# A helical minibinder against a histidine phosphatase family protein

The target was a histidine phosphatase family protein from Pseudomonadota, possibly a single domain of it. Its binding site was formed mostly by loops and held several arginines and lysines alongside aromatic and other nonpolar side chains. All structures and outcomes described here were predicted by computer, and none was measured in an experiment.

Target sequence: MVNQETDKMFELILMRHAKSDWSSHTADIDRPLNDRGARDAIRMGAYLNQMNLVPDRMVVSTAQRTRETASLLLNHLPLDEKNIIFDRQLYLADRETLCETIESYANDSQRLLILAHNPGMDYIVSYLASSAPPLSSSGKLMTTCAAACFSLDSLDALKKPGQAVLKNLIRPKEIVDNV

Starting binder, 72 residues: MSLEEQDDEVDQEDDALMDMMAYIEKKIRRLRRTGGPQADIRALERILRRDGRRLRRAIRLGYRVEAAIRAQ

Co-folded model of the target and the binder:
């Protein structure tokens, strides 16, 4: 017998798109990933699977770079494409919009991944975390392709600062290889 | 630190600055569309005017030069 309702916590993965290509003359929304970004996105998908952090739903900004990141995550994340939703409100979304989007999709999800952009991702991670999040070696919070994994007791945690537990902050560069 | 590690750190700073400038531009457009406070609009426009446009040009120029070198 599974007693999920008494043990349930809502899990939230906040992810910034992978490294993008700045050499083209495209509009910002159409800017694609670069080769490094593509490799990082594949690696992050494999790592999230390996760590049992597979989301049951993914909501993705409509920008090309976030679409490409999501597609490449699926190389190793066992998530059905029908559970991937593209939402233009996430394009360069601020913290308030990110919180509203989470609330819109959370009721049908136990582990929700939001894939969007900075500075909104830095702002929402700093806002939610109950303690100071770990910074990268260069002093940055949400570097490209970083994933911040939160546990929330309820959606009420979105309404005040410092109400969520940051369980993991994963950056592709910090994943340890055995060599 | 390797050349790849140094390039990554510079690239992360450039990405952050470019994303911030695009974010500010979007915020200005939203404030204008919704009738937001003019003082807020002017403050954001000052940030873009003073530093953002020049910096974005410099970063994009750097990327174009690197791409041209690699294409040869």
């Amino acid at each position: 017998m599974v007693n999920q309702e008494t043990d349930k916590m809502f899990e939230l993965i906040l992810m910034r798109h992978a490294k993008s290509d700045w050499s083209s003359h495209t509009a910002d929304i159409d800017r694609p990933l670069n080769d490094r970004g593509a490799r990082d996105a594949i690696r992050m998908g494999a790592y999230l699977n390996q760590m049992n952090l597979v989301p049951d739903r993914m909501v993705v900004s409509t920008a090309q770079r976030t679409r490409e990141t999501a597609s490449l995550l699926l190389n190793h994340l066992p998530l059905d494409e029908k559970n991937i939703i593209f939402d233009r409100q996430l394009y360069l979304a601020d913290r308030e919009t990110l919180c509203e989007t989470i609330e819109s999709y959370a009721n049908d999800s136990q582990r929700l991944l939001i894939l969007a952009h900075n500075p909104g991702m830095d702002y929402i991670v700093s806002y939610l975390a109950s303690s100071a999040p770990p910074l990268s070696s260069s002093g940055k919070l949400m570097t490209t392709c970083a994933a911040a994994c939160f546990s929330l007791d309820s959606l009420d945690a979105l309404k005040k600062p410092g109400q969520a537990v940051l369980k993991n902050l994963i950056r592709p560069k910090e994943i340890v290889d055995n060599v | 630190m390797s050349l790849e590690e140094q390039d990554d750190e510079v690239d992360q700073e450039d990405d952050a600055l470019m994303d911030m400038m695009a974010y500010i531009e979007k915020k200005i457009r939203r404030l204008r569309r919704t009738g937001g406070p003019q003082a807020d609009i002017r403050a954001l426009e000052r940030i873009l005017r003073r530093d953002g446009r020049r910096l974005r040009r410099a970063i994009r120029l750097g990327y174009r030069v690197e791409a041209a070198i690699r294409a040869q």

Each candidate carried one replacement and was compared with the template, meaning the best design up to that point.

## Helix 1 along the target surface

The first candidate, Y23->I, scored far below the template. The binder's tyrosine had rested against target D94, P119 and Y123, whereas the isoleucine variant could not be placed reliably. A short, branched side chain probably could not cover the same surface as the ring.

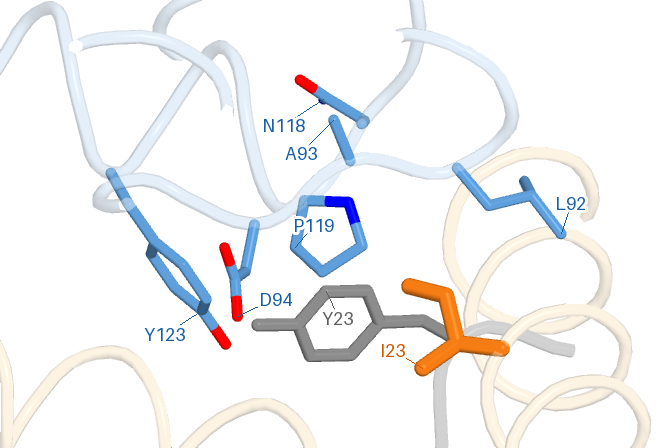
Y23->I near target D94, P119 and Y123, with the old side chain gray, the new one orange and target residues blue. Each close-up shows one of several predicted models, with close polar atoms joined by dashes; the discussion ignores those that don't recur across predictions.

D15->W was predicted to impair binding severely. The aspartate had formed a salt bridge with target K19 and a hydrogen bond with target W22. No dependable model of the complex emerged with tryptophan, perhaps because its bulk did not fit.

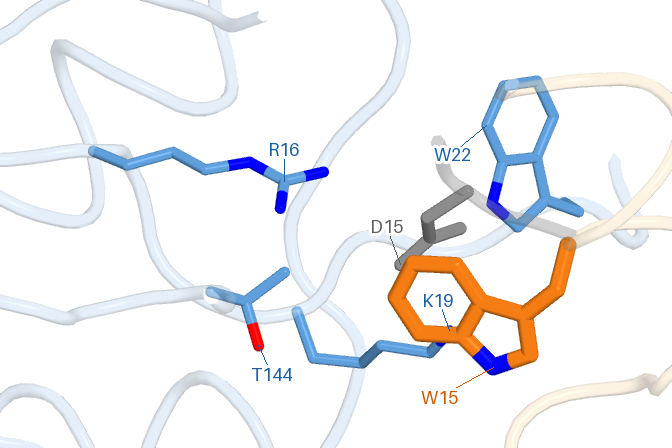
D15->W laid onto the earlier design's pose, with target R16, K19, W22 and T144.

E13->R scored level with the template and was not kept. The glutamate had only grazed target K140, and arginine put a like charge near that lysine at no evident net cost.

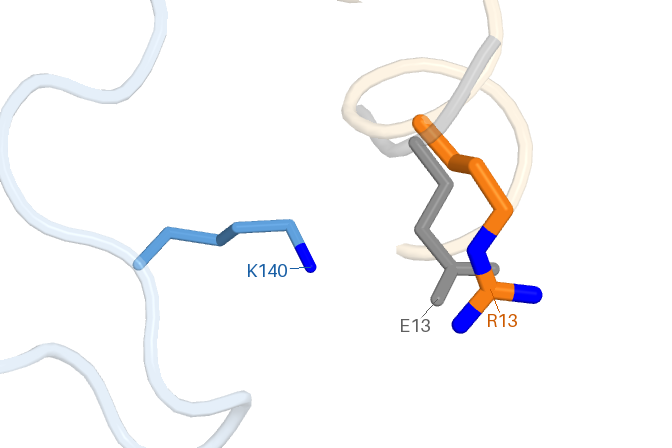
E13->R beside target K140.

D11->E was predicted to improve binding, and this candidate became the template. Both residues lay against target K19 and hydrogen-bonded to it through their backbone, but glutamate added a salt bridge to target R36. Its extra methylene plausibly brought the charge within reach.

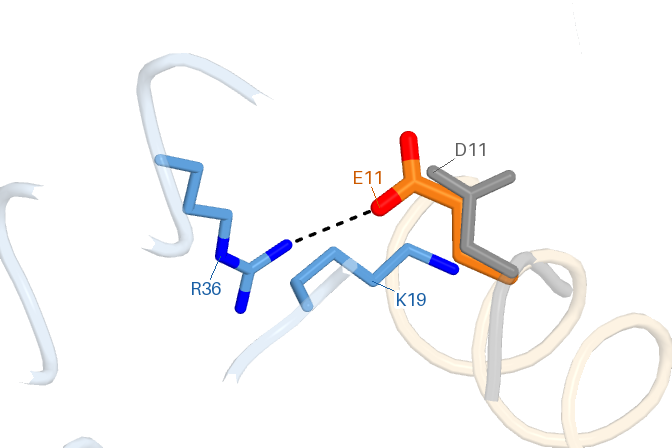
D11->E with target K19 and R36.

With D19->H, predicted binding diminished sharply. The aspartate had paired with target R16 and touched target N118, while the histidine variant found no trustworthy placement. A mostly neutral ring was probably a poor substitute for a carboxylate beside arginine.

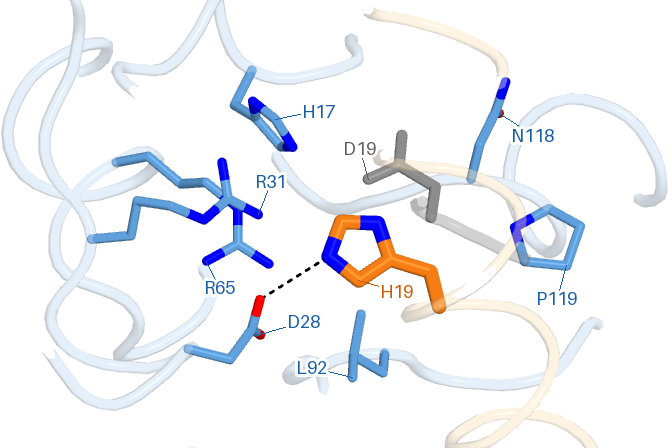
D19->H among target H17, R31, R65 and N118.

K26->L was expected neither to help nor to hurt, so lysine stayed. Leucine gave up a hydrogen bond to the backbone of target Y91 but nestled against target Y91 and L92. Binder R30 now bonded to that backbone, which may have compensated.

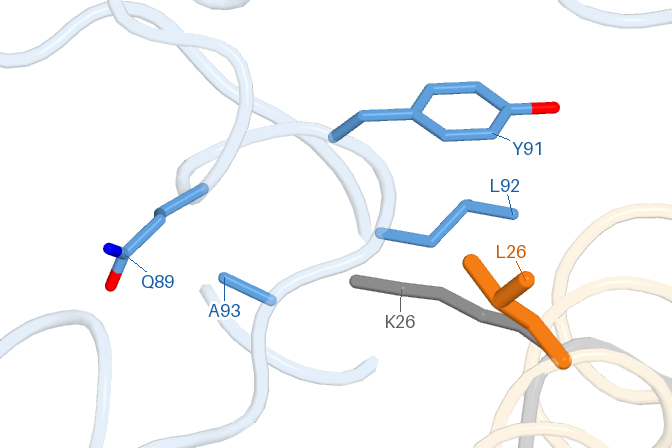
K26->L near target Y91 and L92.

A16->D was predicted to boost binding greatly and was carried forward. Alanine had made no lasting contact, whereas aspartate formed salt bridges with target R16 and K140, apparently supplying a countercharge that suited both. Nearby contacts also rearranged: binder E4 paired with target R36, binder D8 took over from D15 as the charge partner of target K19, and binder D15 lost its hydrogen bond to target W22.

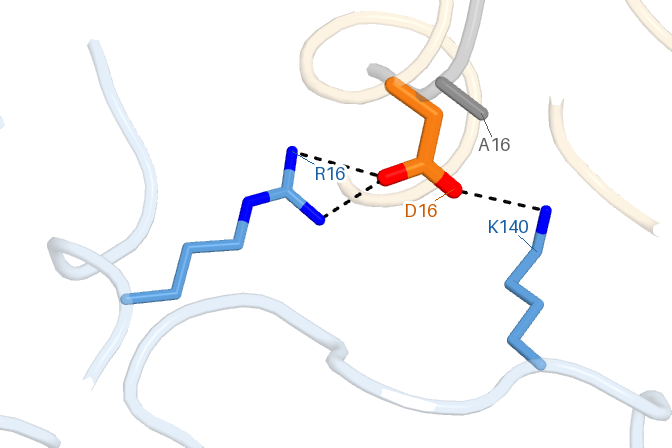
A16->D with target R16 and K140.

## Helix 2 and the rim of the site

R70->A left predicted binding essentially unchanged and was not adopted. Neither residue at this position, near the end of helix 2, engaged the target consistently.

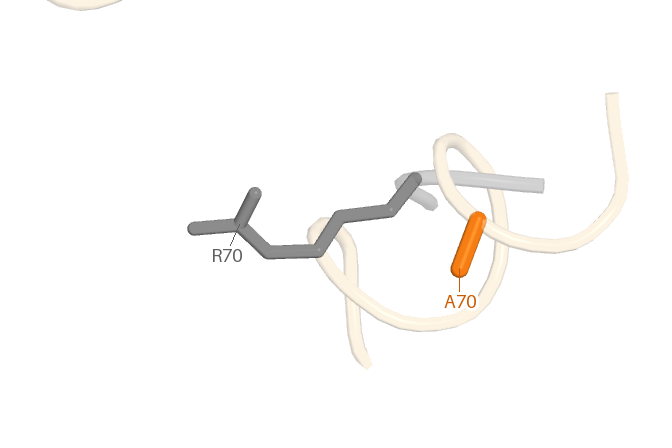
R70->A with the old binder laid onto the new pose and no target residue close enough to draw.

The K26->Q candidate scored about the same as the template, which was retained. Glutamine kept the hydrogen bond from helix 1 to the backbone of target Y91, and it also touched target L92 and bonded to its backbone. With lysine, leucine and glutamine faring alike, the position appeared permissive.

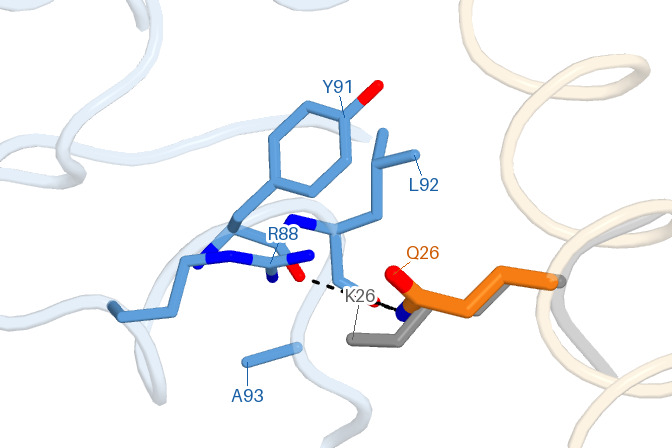
K26->Q near target R88, Y91, L92 and A93.

## Charged and nonpolar patches facing helix 1

D16->K was expected to hurt binding badly. The salt bridges to target R16 and K140 vanished, lysine found no stable partner, and the binder shifted on the target. Together with the alanine comparison, this suggested that negative charge was what mattered here.

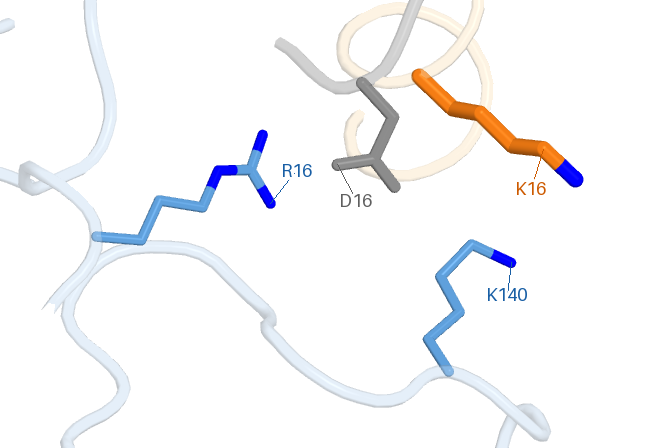
D16->K with target R16 and K140.

Y23->Q scored far below the template. Glutamine hydrogen-bonded to the backbone of target L92 and A93 and still touched target P119, but it lost the ring's contacts with target D94 and Y123. The new polar bonds seemingly could not make up for broad aromatic packing.

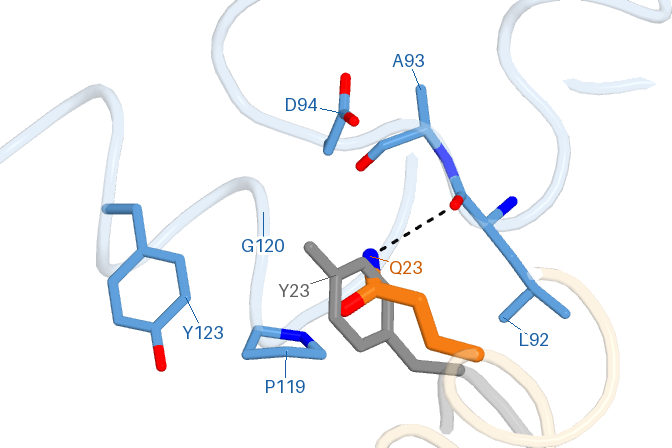
Y23->Q near target L92, A93, D94, P119 and Y123.

D7->R was predicted to improve binding by a large margin, giving a new template. The aspartate had scarcely reached target R36. Arginine lay against it despite their like charges, and binder E4 and D8 lost their salt bridges to it. Arginines can stack their flat guanidinium groups, but these contacts did not readily explain the gain.

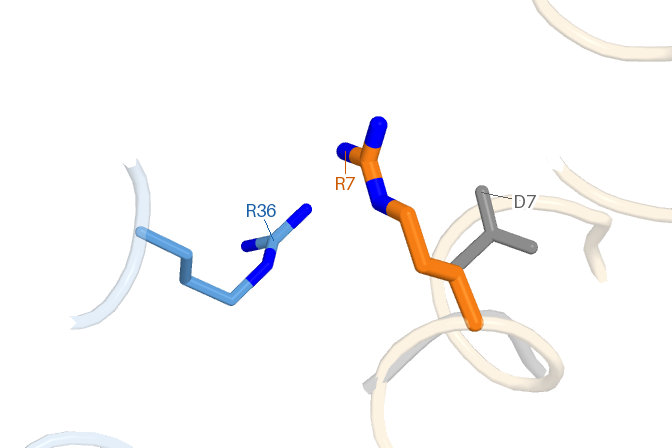
D7->R beside target R36.

D15->Q made no appreciable difference to predicted binding, and aspartate remained. In this template, both side chains fitted against target K19, S20 and T144 and hydrogen-bonded to S20. Given the earlier tryptophan result, modest size and polarity seemed more important here than charge.

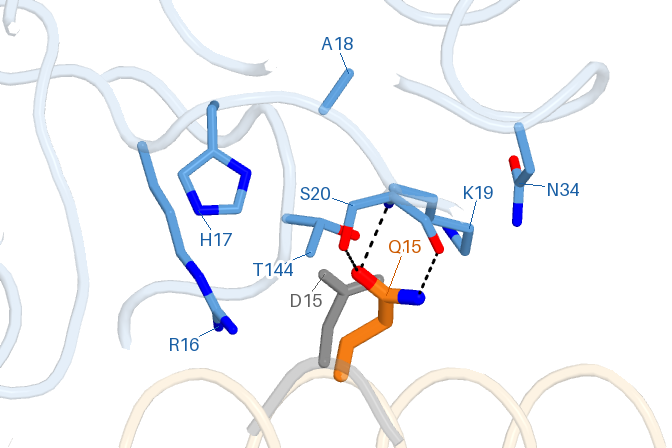
D15->Q among target R16, K19, S20 and T144.

Y23->I, now made on the current template, was again predicted to diminish binding greatly. This time the complex could be modelled: isoleucine touched target L92 and P119 but missed target D94. Glutamine had missed it too, which supported the inference that the ring's reach mattered.

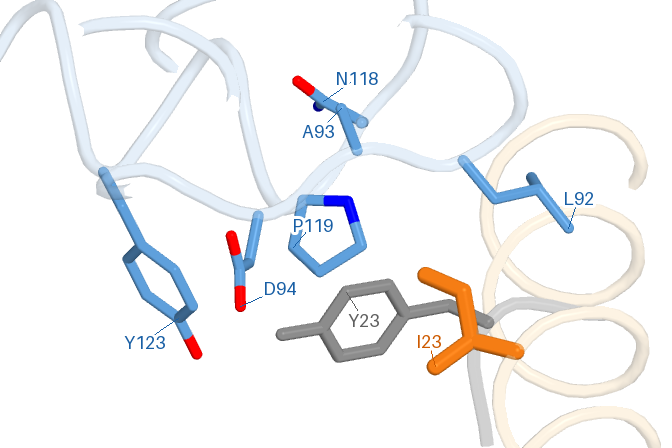
Y23->I near target L92, D94 and P119.

## Helix 2 against target W22

I59->V scored on a par with the template and was set aside. Both side chains leaned on target W22, so isoleucine's extra carbon appeared dispensable.

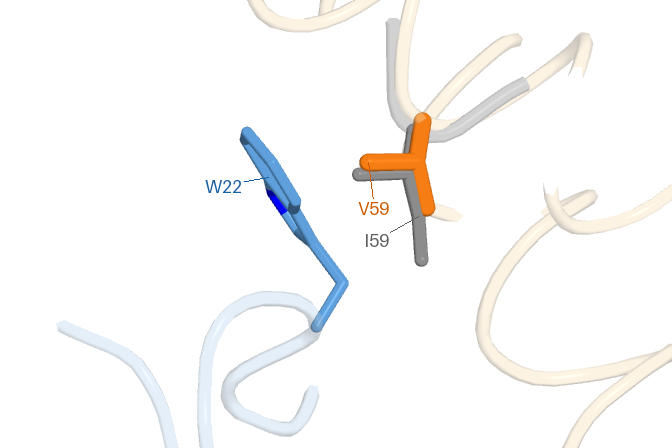
I59->V beside target W22.

## The polar center of the interface

For D19->E, predicted binding held steady, and the template stood. Glutamate kept the salt bridges to target R16 and R65, lost the one to target R31, and added hydrogen bonds to target H117 and the backbone of N118. Unlike histidine, either acid seemed to satisfy this basic pocket.

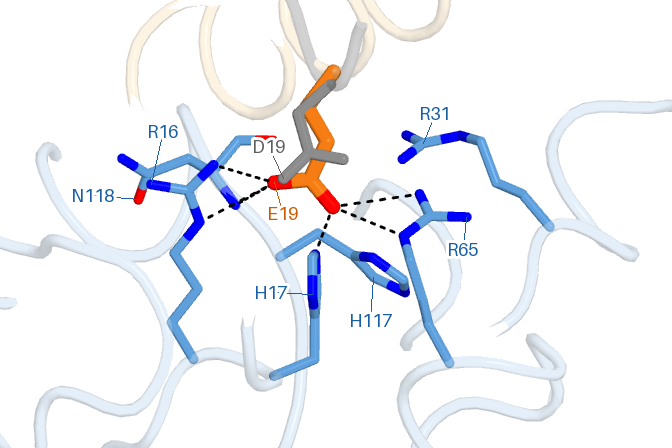
D19->E among target R16, H17, R31, R65, H117 and N118.

Q12->Y was predicted to impair binding and was not kept. Tyrosine preserved the packing against target K140 and T143 but lost glutamine's hydrogen bonds to the side chain and backbone of target T144. The amide, which can both donate and accept hydrogen bonds, probably matched that loop in a way the larger phenol could not.

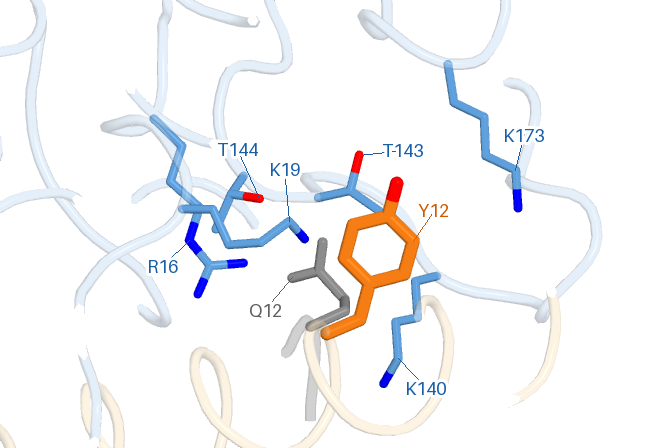
Q12->Y near target K140, T143 and T144.

## The interface as a whole

The best design overall combined D11->E, A16->D and D7->R, and it scored far above the starting binder.

Final binder: MSLEEQRDEVEQEDDDLMDMMAYIEKKIRRLRRTGGPQADIRALERILRRDGRRLRRAIRLGYRVEAAIRAQ

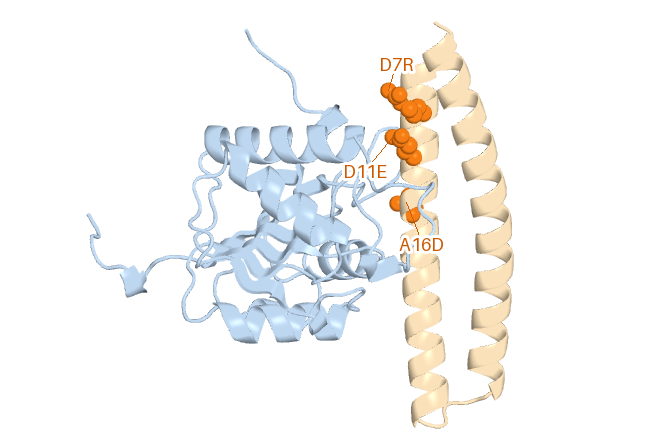
The final complex, with the target pale blue, the binder pale orange and the side chains from D7->R, D11->E and A16->D as orange spheres.

The predictions favored a binder whose first helix presented acids to the target's basic residues. That meant aspartate at binder position 16 for target R16 and K140, aspartate or glutamate at 19 for the pocket around target R16 and R65, and glutamate at 11 to reach target R36. Charge matching was not a complete guide, however, since arginine was strongly preferred to aspartate at binder position 7, right beside target R36.

Around these charges, the models favored tyrosine at binder position 23, spread over target D94 and P119, and glutamine at 12, hydrogen-bonded to target T144. Binder position 15 accepted a modest polar residue, either aspartate or glutamine, while positions 13, 26, 59 and 70 tolerated the replacements tried. The predictions argued against alanine or lysine at 16, histidine at 19, bulky aromatics at 12 or 15, and exchanging the ring at 23 for a smaller side chain.